Student: The target is a type VII secretion system-associated protein from Saccharopolyspora: MNPMDPPGPSAEAGRWHLVTDPAWQAADEQDQPPVTAVVGGWYLDDDGVVGRFQPNPDYEPSSPGLPTDPVDAAMQRVADGGSGDDEVLERLRQVRLGIAISDEGKTIVAPAPDDVPAVLVTTAAAHRERVRVDRWLELTIGELAAGTTKAGVDVLLNPGAAVSMRIQADALKRFVVEKAPESNE

The starting binder is a nanobody: QVQLVESGGGLVQAGGSLKVSCAASGRTSSIYSMAWFRQAPGKEREFVSGITRLGLGYYADSVKGRFTISRDNTKNTVSLQMDSLKPEDTAVYYCAALRREGLGLRKEESYDYWGQGTQVTVSS

Backbone model:
Amino acid sequence: MNPMDPPGPSAEAGRWHLVTDPAWQAADEQDQPPVTAVVGGWYLDDDGVVGRFQPNPDYEPSSPGLPTDPVDAAMQRVADGGSGDDEVLERLRQVRLGIAISDEGKTIVAPAPDDVPAVLVTTAAAHRERVRVDRWLELTIGELAAGTTKAGVDVLLNPGAAVSMRIQADALKRFVVEKAPESNE
Amino acid sequence: QVQLVESGGGLVQAGGSLKVSCAASGRTSSIYSMAWFRQAPGKEREFVSGITRLGLGYYADSVKGRFTISRDNTKNTVSLQMDSLKPEDTAVYYCAALRREGLGLRKEESYDYWGQGTQVTVSS
Repeated sequence: MNPMDPPGPSAEAGRWHLVTDPAWQAADEQDQPPVTAVVGGWYLDDDGVVGRFQPNPDYEPSSPGLPTDPVDAAMQRVADGGSGDDEVLERLRQVRLGIAISDEGKTIVAPAPDDVPAVLVTTAAAHRERVRVDRWLELTIGELAAGTTKAGVDVLLNPGAAVSMRIQADALKRFVVEKAPESNE
Repeated sequence: QVQLVESGGGLVQAGGSLKVSCAASGRTSSIYSMAWFRQAPGKEREFVSGITRLGLGYYADSVKGRFTISRDNTKNTVSLQMDSLKPEDTAVYYCAALRREGLGLRKEESYDYWGQGTQVTVSS
């Protein structure tokens, strides 16, 4: 079971579906989590359509390194040997990403730990404190991929986090642009 | 099928740096993950670091923060930059390749192809 999964189609519409810290346990059915134990949530609208995950900026993890969002959780599972790259890619559709920009509004390119130039991207605002940049633009994975494809520049996800990754521009392009045709050829 | 060739080993002082590289040839499109394992004399071979096709690096706890793995899928190479080396890092370093997602990325039994190894020696 993956606690970062979006609510299923039978979940109650018109409501938030919250993800809570694993250390918090309701003592009875009516207990509500304190705001600091809420990792974030999904909103399921009245038509049953689930939006992107919204991280809770007030979340206080019960232990260091607990995931902040579905992408961070997937990256940690892959790093532990429990999942594969396809999960990370699919989770990228479930979040809004932050990209570091200069005071002039230009995308910042910086060396990744392996010295390859990359744009600096976060999967939740909690990761921005490790990047010494004050300005961020939010975007979807499709918007990010369009920009990185044009520029030929890689993406560094969650710079400075314990689990971080550099995604090659070609890999991101293949995921977003080249998924359609699913042929048997 | 796939051949792996390591390079870049050698002798270095404690606190120093060294980079080892692994070149893959043959049916490289089938490779999902590439990894480094190491074996010191009298010890079992142990996982050091690996990197998935997408570029997610993963590390043994003993090397986190000191070692950086990188992968160039165009050249089919993997490199391990080793900084702040300690005498305990002395070992033969083996490159390995794994074909399938969903297997244990840190387990040597999961890896299908192996190189011959390169010696890294860290003097005190």

Where do they meet?

Tutor: The target's site includes helical residues from Met75 to Val88 and a strand around Val163 to Arg166. The binder's Tyr32 in CDR1 and Thr52 in CDR2 hydrogen-bond to target Asp85, its Leu54 and Leu56 touch hydrophobic side chains, and CDR3 lies near target Ala79 and Gly81. Numbering is sequential along each chain, with no antibody scheme. All structures and outcomes here are computed predictions, not measurements.

Student: What does serine in place of the binder's Gly104 predict for target engagement?

Tutor: Probably stronger engagement, so it becomes the running best. This CDR3 serine only grazes target Ala79, Asp80 and Gly81. The larger change is in CDR2, where Gly55, Gly57 and Tyr59 gain backbone hydrogen bonds to target Arg166, Ser164 and Ala162. That strand pairing may explain the gain, though how serine promotes it is unclear.

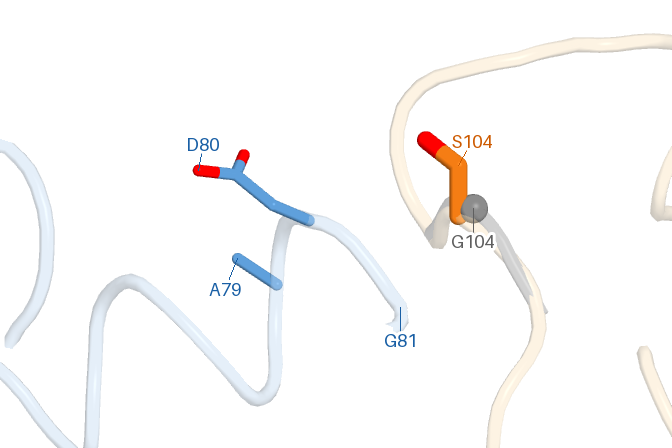
Serine in place of Gly104 near Ala79, Asp80 and Gly81, with the old side chain gray, the new orange and target residues blue. Only one of the repeated predictions is pictured each time, with dashes for its possible hydrogen bonds; the description keeps to bonds found in a majority of the models.

Student: What does methionine in place of Leu105 do to affinity?

Tutor: It sharply reduces predicted affinity. Leucine in this CDR3 position rests against target Val78 and Ala79 and makes a backbone hydrogen bond to Ala79. Methionine only brushes Val78, suggesting that the flexible chain seats poorly in this version of the binder.

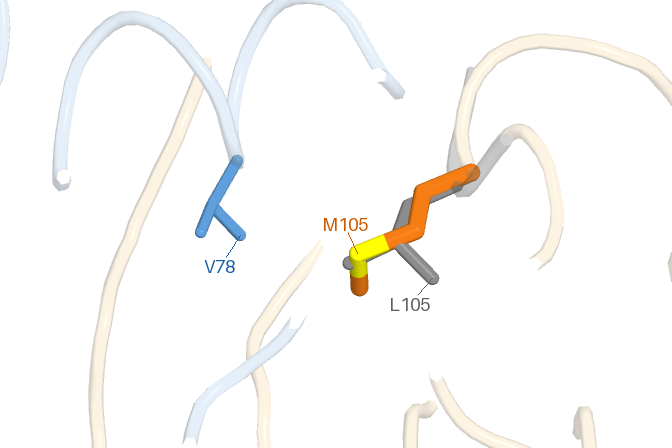
Methionine in place of Leu105, with target Val78.

Student: With tryptophan in place of Leu54, glutamine in place of Gly57 and leucine in place of Tyr58, does the binder hold on differently?

Tutor: Yes, its predicted hold is far weaker. Gln57 adds a hydrogen bond to target Ser164 and Leu58 reaches target Val163, but both Trp54 and the unchanged Leu56 lose target Met165. The bulky ring may disturb CDR2, though this trial cannot single out one mutation.

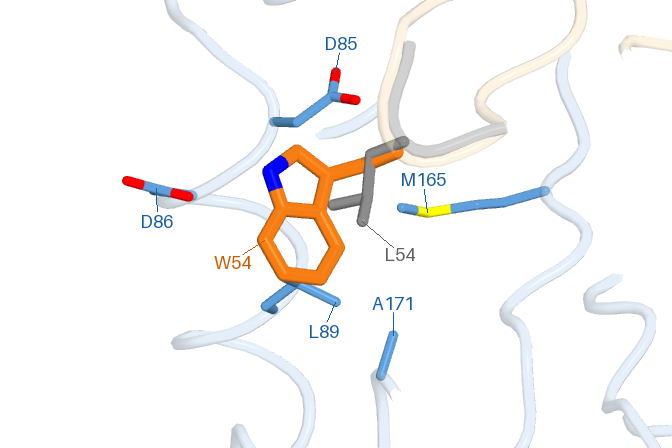
Tryptophan in place of Leu54, with target Asp85, Leu89 and Met165.

Student: What is the consequence of asparagine in place of Arg106?

Tutor: Probably much weaker engagement, with no reliable binding pose. In the running best, this CDR3 arginine forms a salt bridge with target Asp80. Asparagine is shorter and neutral, so the missing charge pair is a likely cause.

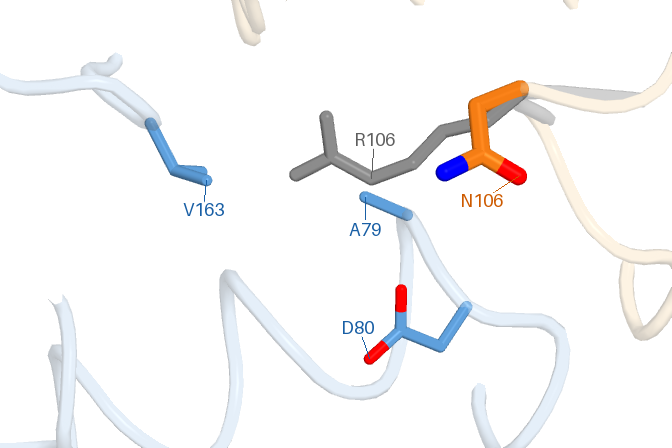
Asparagine in place of Arg106, overlaid on the earlier pose near target Ala79, Asp80 and Val163.

Student: How does aspartate in place of Ser104 affect affinity?

Tutor: It leaves predicted affinity about the same, so serine stays. Aspartate only skims target Gly81. The pose shifts and CDR2 loses its strand pairing, while the binder's Leu54 gains target Val88 and Ile167, and its Arg53 backbone bonds to target Asp85. These changes may offset each other.

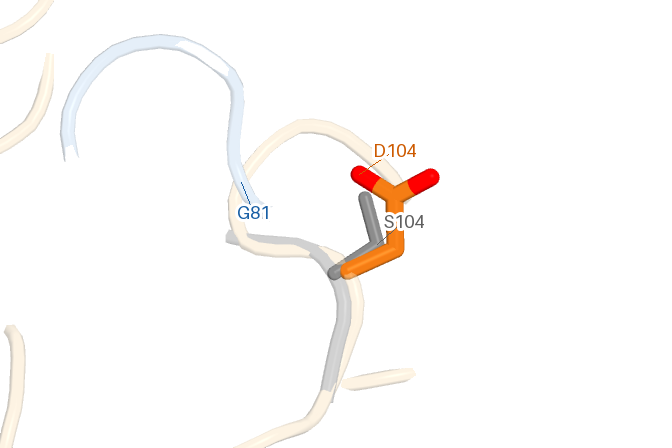
Aspartate in place of Ser104, with target Gly81.

Student: Does serine in place of Gly55 change the binder's hold?

Tutor: Not really, in the prediction, and glycine stays. Serine keeps the backbone bond to target Arg166 and adds packing against it, but the binder's Leu54 loses target Leu89 and Met165, and its Leu56 loses target Val163. It looks like an even trade.

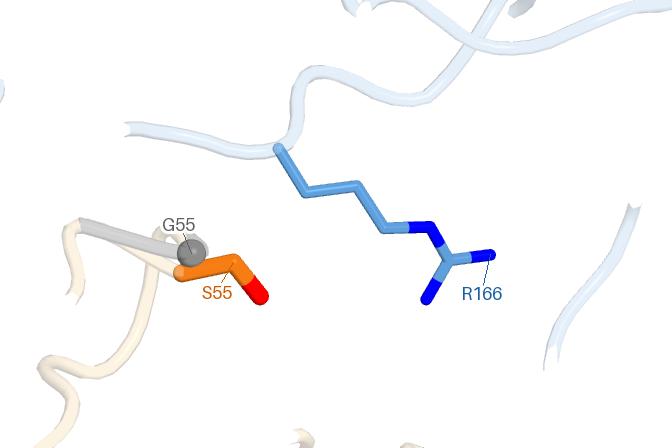
Serine in place of Gly55, with target Arg166.

Student: What do you predict for asparagine in place of Thr52?

Tutor: Probably far weaker engagement, and no convincing pose emerges. Threonine both hydrogen-bonds to target Asp85 and sits against it. Asparagine can donate hydrogen bonds too, so polarity alone seems insufficient; the short reach of threonine's hydroxyl may matter.

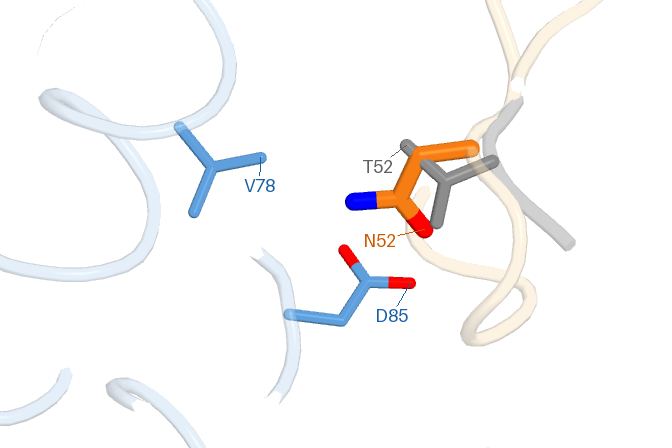
Asparagine in place of Thr52, overlaid on the earlier pose near target Val78 and Asp85.

Student: What do phenylalanines in place of both Thr52 and Tyr59 do to affinity?

Tutor: They greatly reduce predicted affinity, again without a dependable pose. Tyr59 bonds to target Ala162 through its backbone, which phenylalanine could still do. Phe52 is bulky and has no hydroxyl for target Asp85, making it the likelier cause, though the two are not separated.

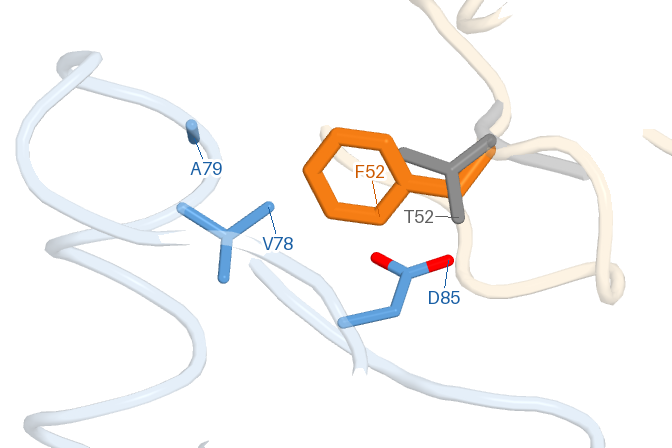
Phenylalanine in place of Thr52, overlaid on the earlier pose near target Val78, Ala79 and Asp85.

Student: If we put lysine in place of Leu56, does the binder hold differently?

Tutor: Yes, it is predicted to lose hold badly, with no settled pose. Leucine nestles among target Met75, Val78, Val163 and Met165. Burying a charge in that hydrophobic patch would presumably be costly.

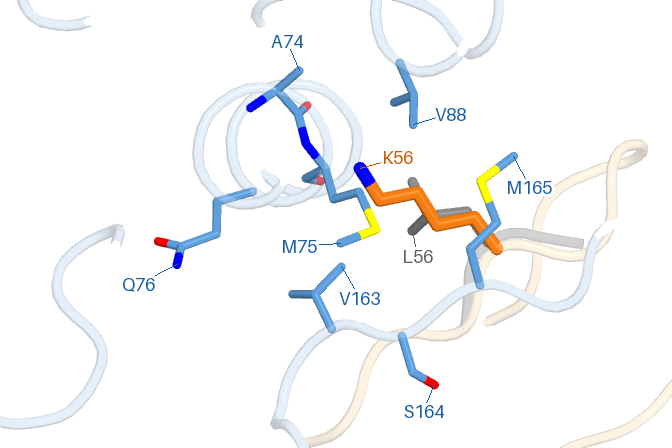
Lysine in place of Leu56, overlaid on the earlier pose near target Met75, Val163 and Met165.

Student: What follows for engagement from serine in place of Leu54?

Tutor: Probably weaker engagement. Serine hydrogen-bonds to target Asp85 and Asp86 but gives up leucine's contacts with target Leu89 and Met165. The pose shifts, moving the binder's Gly55 from target Arg166 to Gln168 and its Leu56 off target Met75 and Val78. The new polar bonds apparently do not compensate.

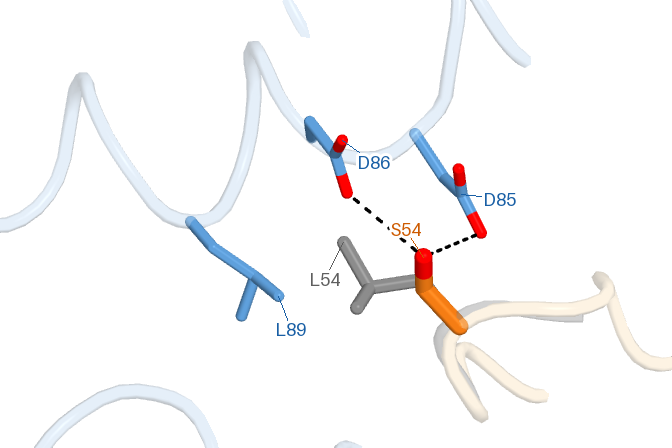
Serine in place of Leu54, with target Asp85, Asp86 and Leu89.

Student: What happens to affinity with glycine in place of Leu54 and arginine in place of Leu103?

Tutor: Predicted affinity rises, and both join the running best. Gly54 keeps only the backbone bond to target Asp85, while Arg103 in CDR3 grazes target Asp80 and Gly81. Here too the pose shifts and Gly55 pairs with target Gln168; the binder's Ile51 also meets Gln168, and its Tyr32 loses a bond to Asp85. Glycine's flexibility or arginine's charge near an aspartate could help, but the contacts do not settle it.

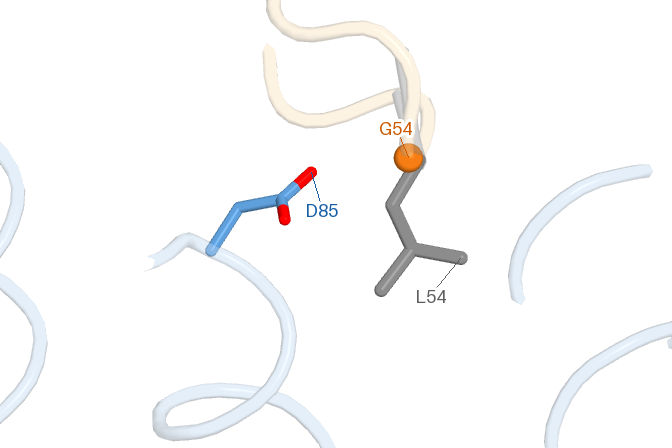
Glycine in place of Leu54, with target Asp85.

Student: Does the binder hold differently with methionine in place of Gly57?

Tutor: Yes, it is predicted to hold better, and methionine is carried forward. The backbone at 57 switches partner from target Arg166 to Ser164, and the side chain lies against target Met165. The binder's Gly55 returns to Arg166, its Leu56 regains target Met75, and its Tyr32 recovers the bond to target Asp85. The added packing may favor this alignment of the strands.

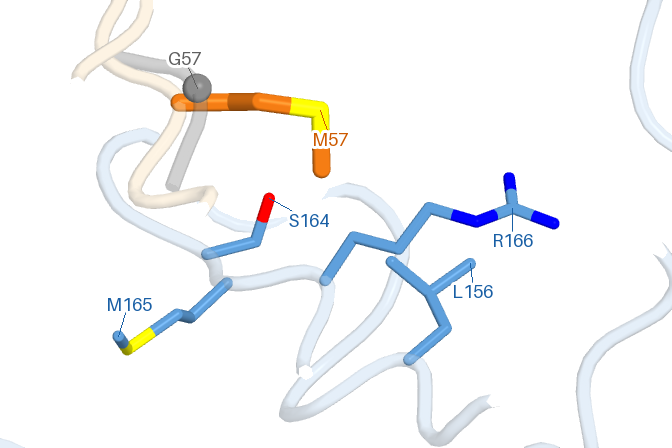
Methionine in place of Gly57, with target Leu156, Ser164, Met165 and Arg166.

Student: What is the forecast for alanine in place of Leu56 with serine in place of Tyr59?

Tutor: Probably weaker engagement. Ala56 touches target Met165 but no longer reaches Met75, Val78 or Val163. Ser59 loses the backbone bond to target Ala162, and framework Lys64 of the binder leaves Ala162 too. Either mutation could be responsible.

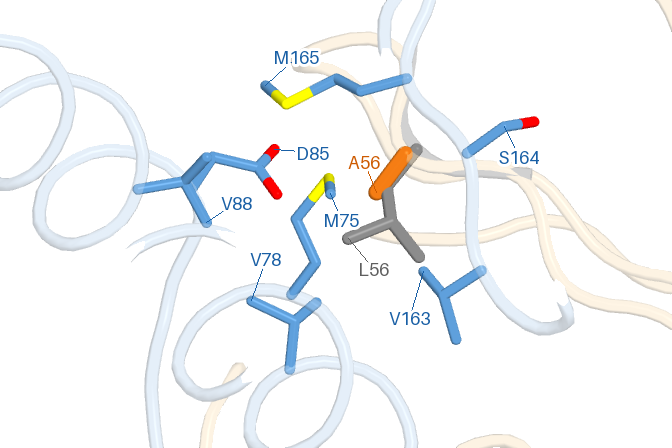
Alanine in place of Leu56, with target Met75, Val78, Val163 and Met165.

Student: What does proline in place of Glu108 do to affinity?

Tutor: It leaves predicted affinity essentially alone and is not kept. Neither residue makes lasting contact with the target from this part of CDR3.

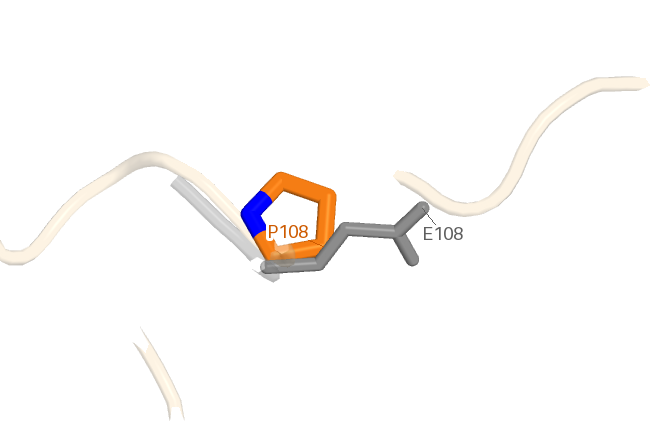
Proline in place of Glu108, with no target residue close enough to draw.

Student: With tyrosine in place of Arg103 and glutamate in place of Leu105, is the hold any different?

Tutor: Yes, the predicted hold is far weaker, with no trustworthy pose. Arg103 only brushes the target, whereas Leu105 covers target Val78 and Ala79. Glutamate would bring negative charge to that nonpolar spot beside target Asp80, just as arginine's positive charge disappears. Both mutations may contribute.

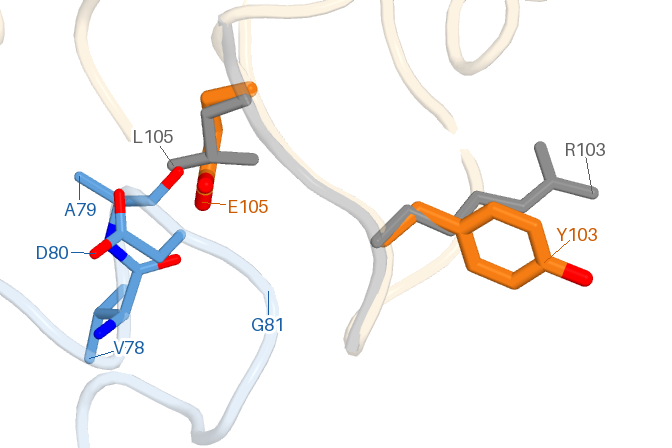
Glutamate in place of Leu105 and tyrosine in place of Arg103, overlaid on the earlier pose near target Val78 to Gly81.

Student: What should we expect from tyrosine in place of Gly55 and glutamine in place of Met57?

Tutor: Probably no real change in engagement, so the running best stands. Tyr55 lies against target Arg166 and Gln168, while Gln57 trades packing on target Met165 for a hydrogen bond to Ser164. Both keep their backbone bonds to the strand, which may be why the pair is tolerated.

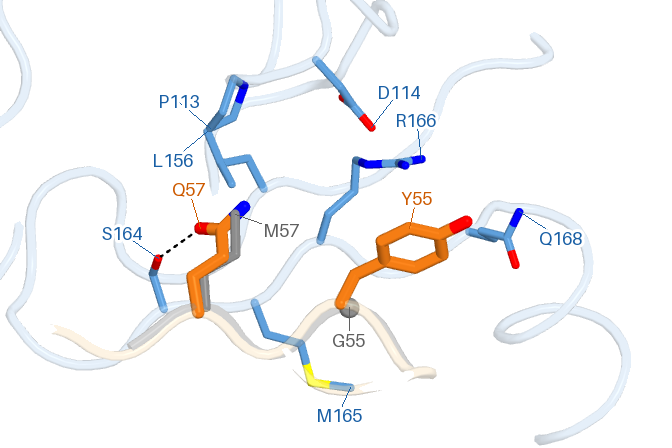
Glutamine in place of Met57 and tyrosine in place of Gly55, with target Ser164, Met165, Arg166 and Gln168.

Student: How does affinity respond to valine in place of Tyr58, isoleucine in place of Leu98 and methionine in place of Leu105?

Tutor: Predicted affinity rises, and all three are kept. Val58 retains target Ala79 and adds Val163, while Ile98 makes no stable target contact. Met105 loses target Val78 but this time keeps the packing and backbone bond with Ala79, so its earlier failure seems to depend on its surroundings. The binder's Ser104 also settles against target Asp80, and its Thr68 against target Pro113. No one mutation can take the credit.

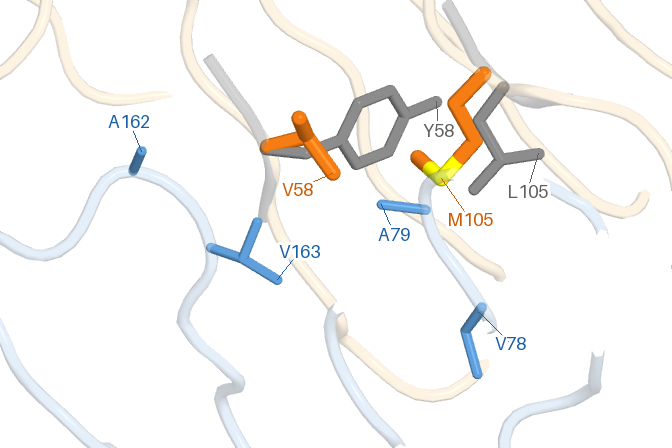
Methionine in place of Leu105 and valine in place of Tyr58, with target Val78, Ala79, Ala162 and Val163.

Student: Does histidine in place of Arg103 alter the hold?

Tutor: Not really; the prediction is much as before, and arginine stays. Both only skim target Val78 and Gly81, so a full positive charge seems unnecessary here.

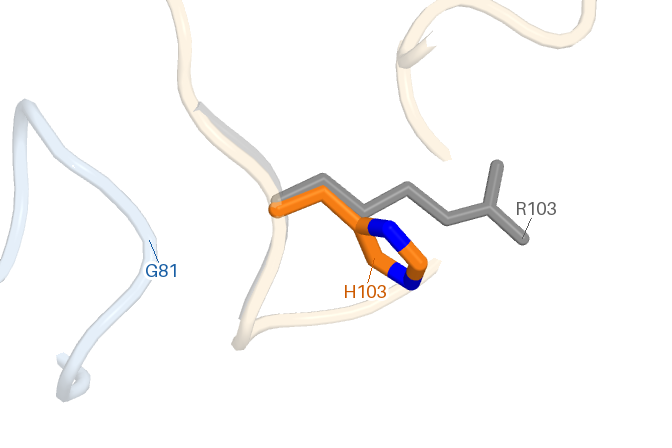
Histidine in place of Arg103, with target Gly81.

Student: Which design is best overall?

Tutor: The one with Gly54, Met57, Val58, Ile98, Arg103, Ser104 and Met105. It is predicted to bind far better than the start, with a confidently modelled interface: QVQLVESGGGLVQAGGSLKVSCAASGRTSSIYSMAWFRQAPGKEREFVSGITRGGLMVYADSVKGRFTISRDNTKNTVSLQMDSLKPEDTAVYYCAAIRREGRSMRKEESYDYWGQGTQVTVSS

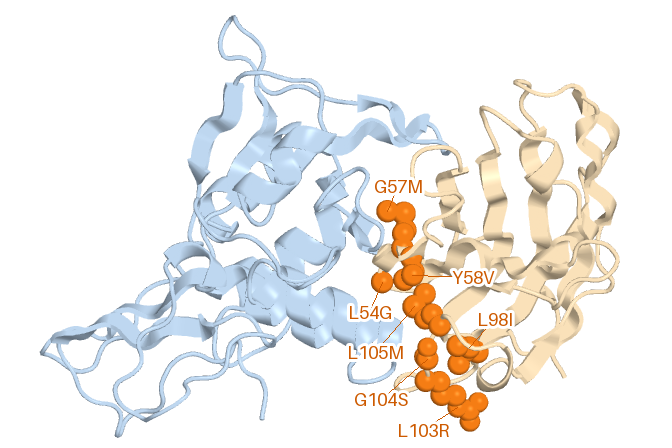
The final complex, with the target pale blue, the binder pale orange and side chains that differ from the start as orange spheres.

Student: So what does this target want from a binder?

Tutor: The predictions favor a CDR2 whose backbone at 55, 57 and 59 pairs with target Arg166, Ser164 and Ala162. They favor leucine at 56 in the hydrophobic patch of target Met75, Val78, Val163 and Met165, with methionine at 57 and valine at 58 as suitable neighbors. Target Asp85 is met by the binder's Tyr32, Thr52 and the backbone at 54, where glycine can suffice.

In CDR3, they favor arginine at 106 for target Asp80 and a nonpolar residue at 105 that keeps its backbone bond to target Ala79. Serine improves on glycine at 104, while binder positions 55, 103 and 108 allow some variety.

They argue against replacing Thr52 or Arg106, a charge at 56, and serine at 54. Tryptophan at 54, alanine at 56, serine at 59 and glutamate at 105 are also suspect, though each appears only alongside other mutations.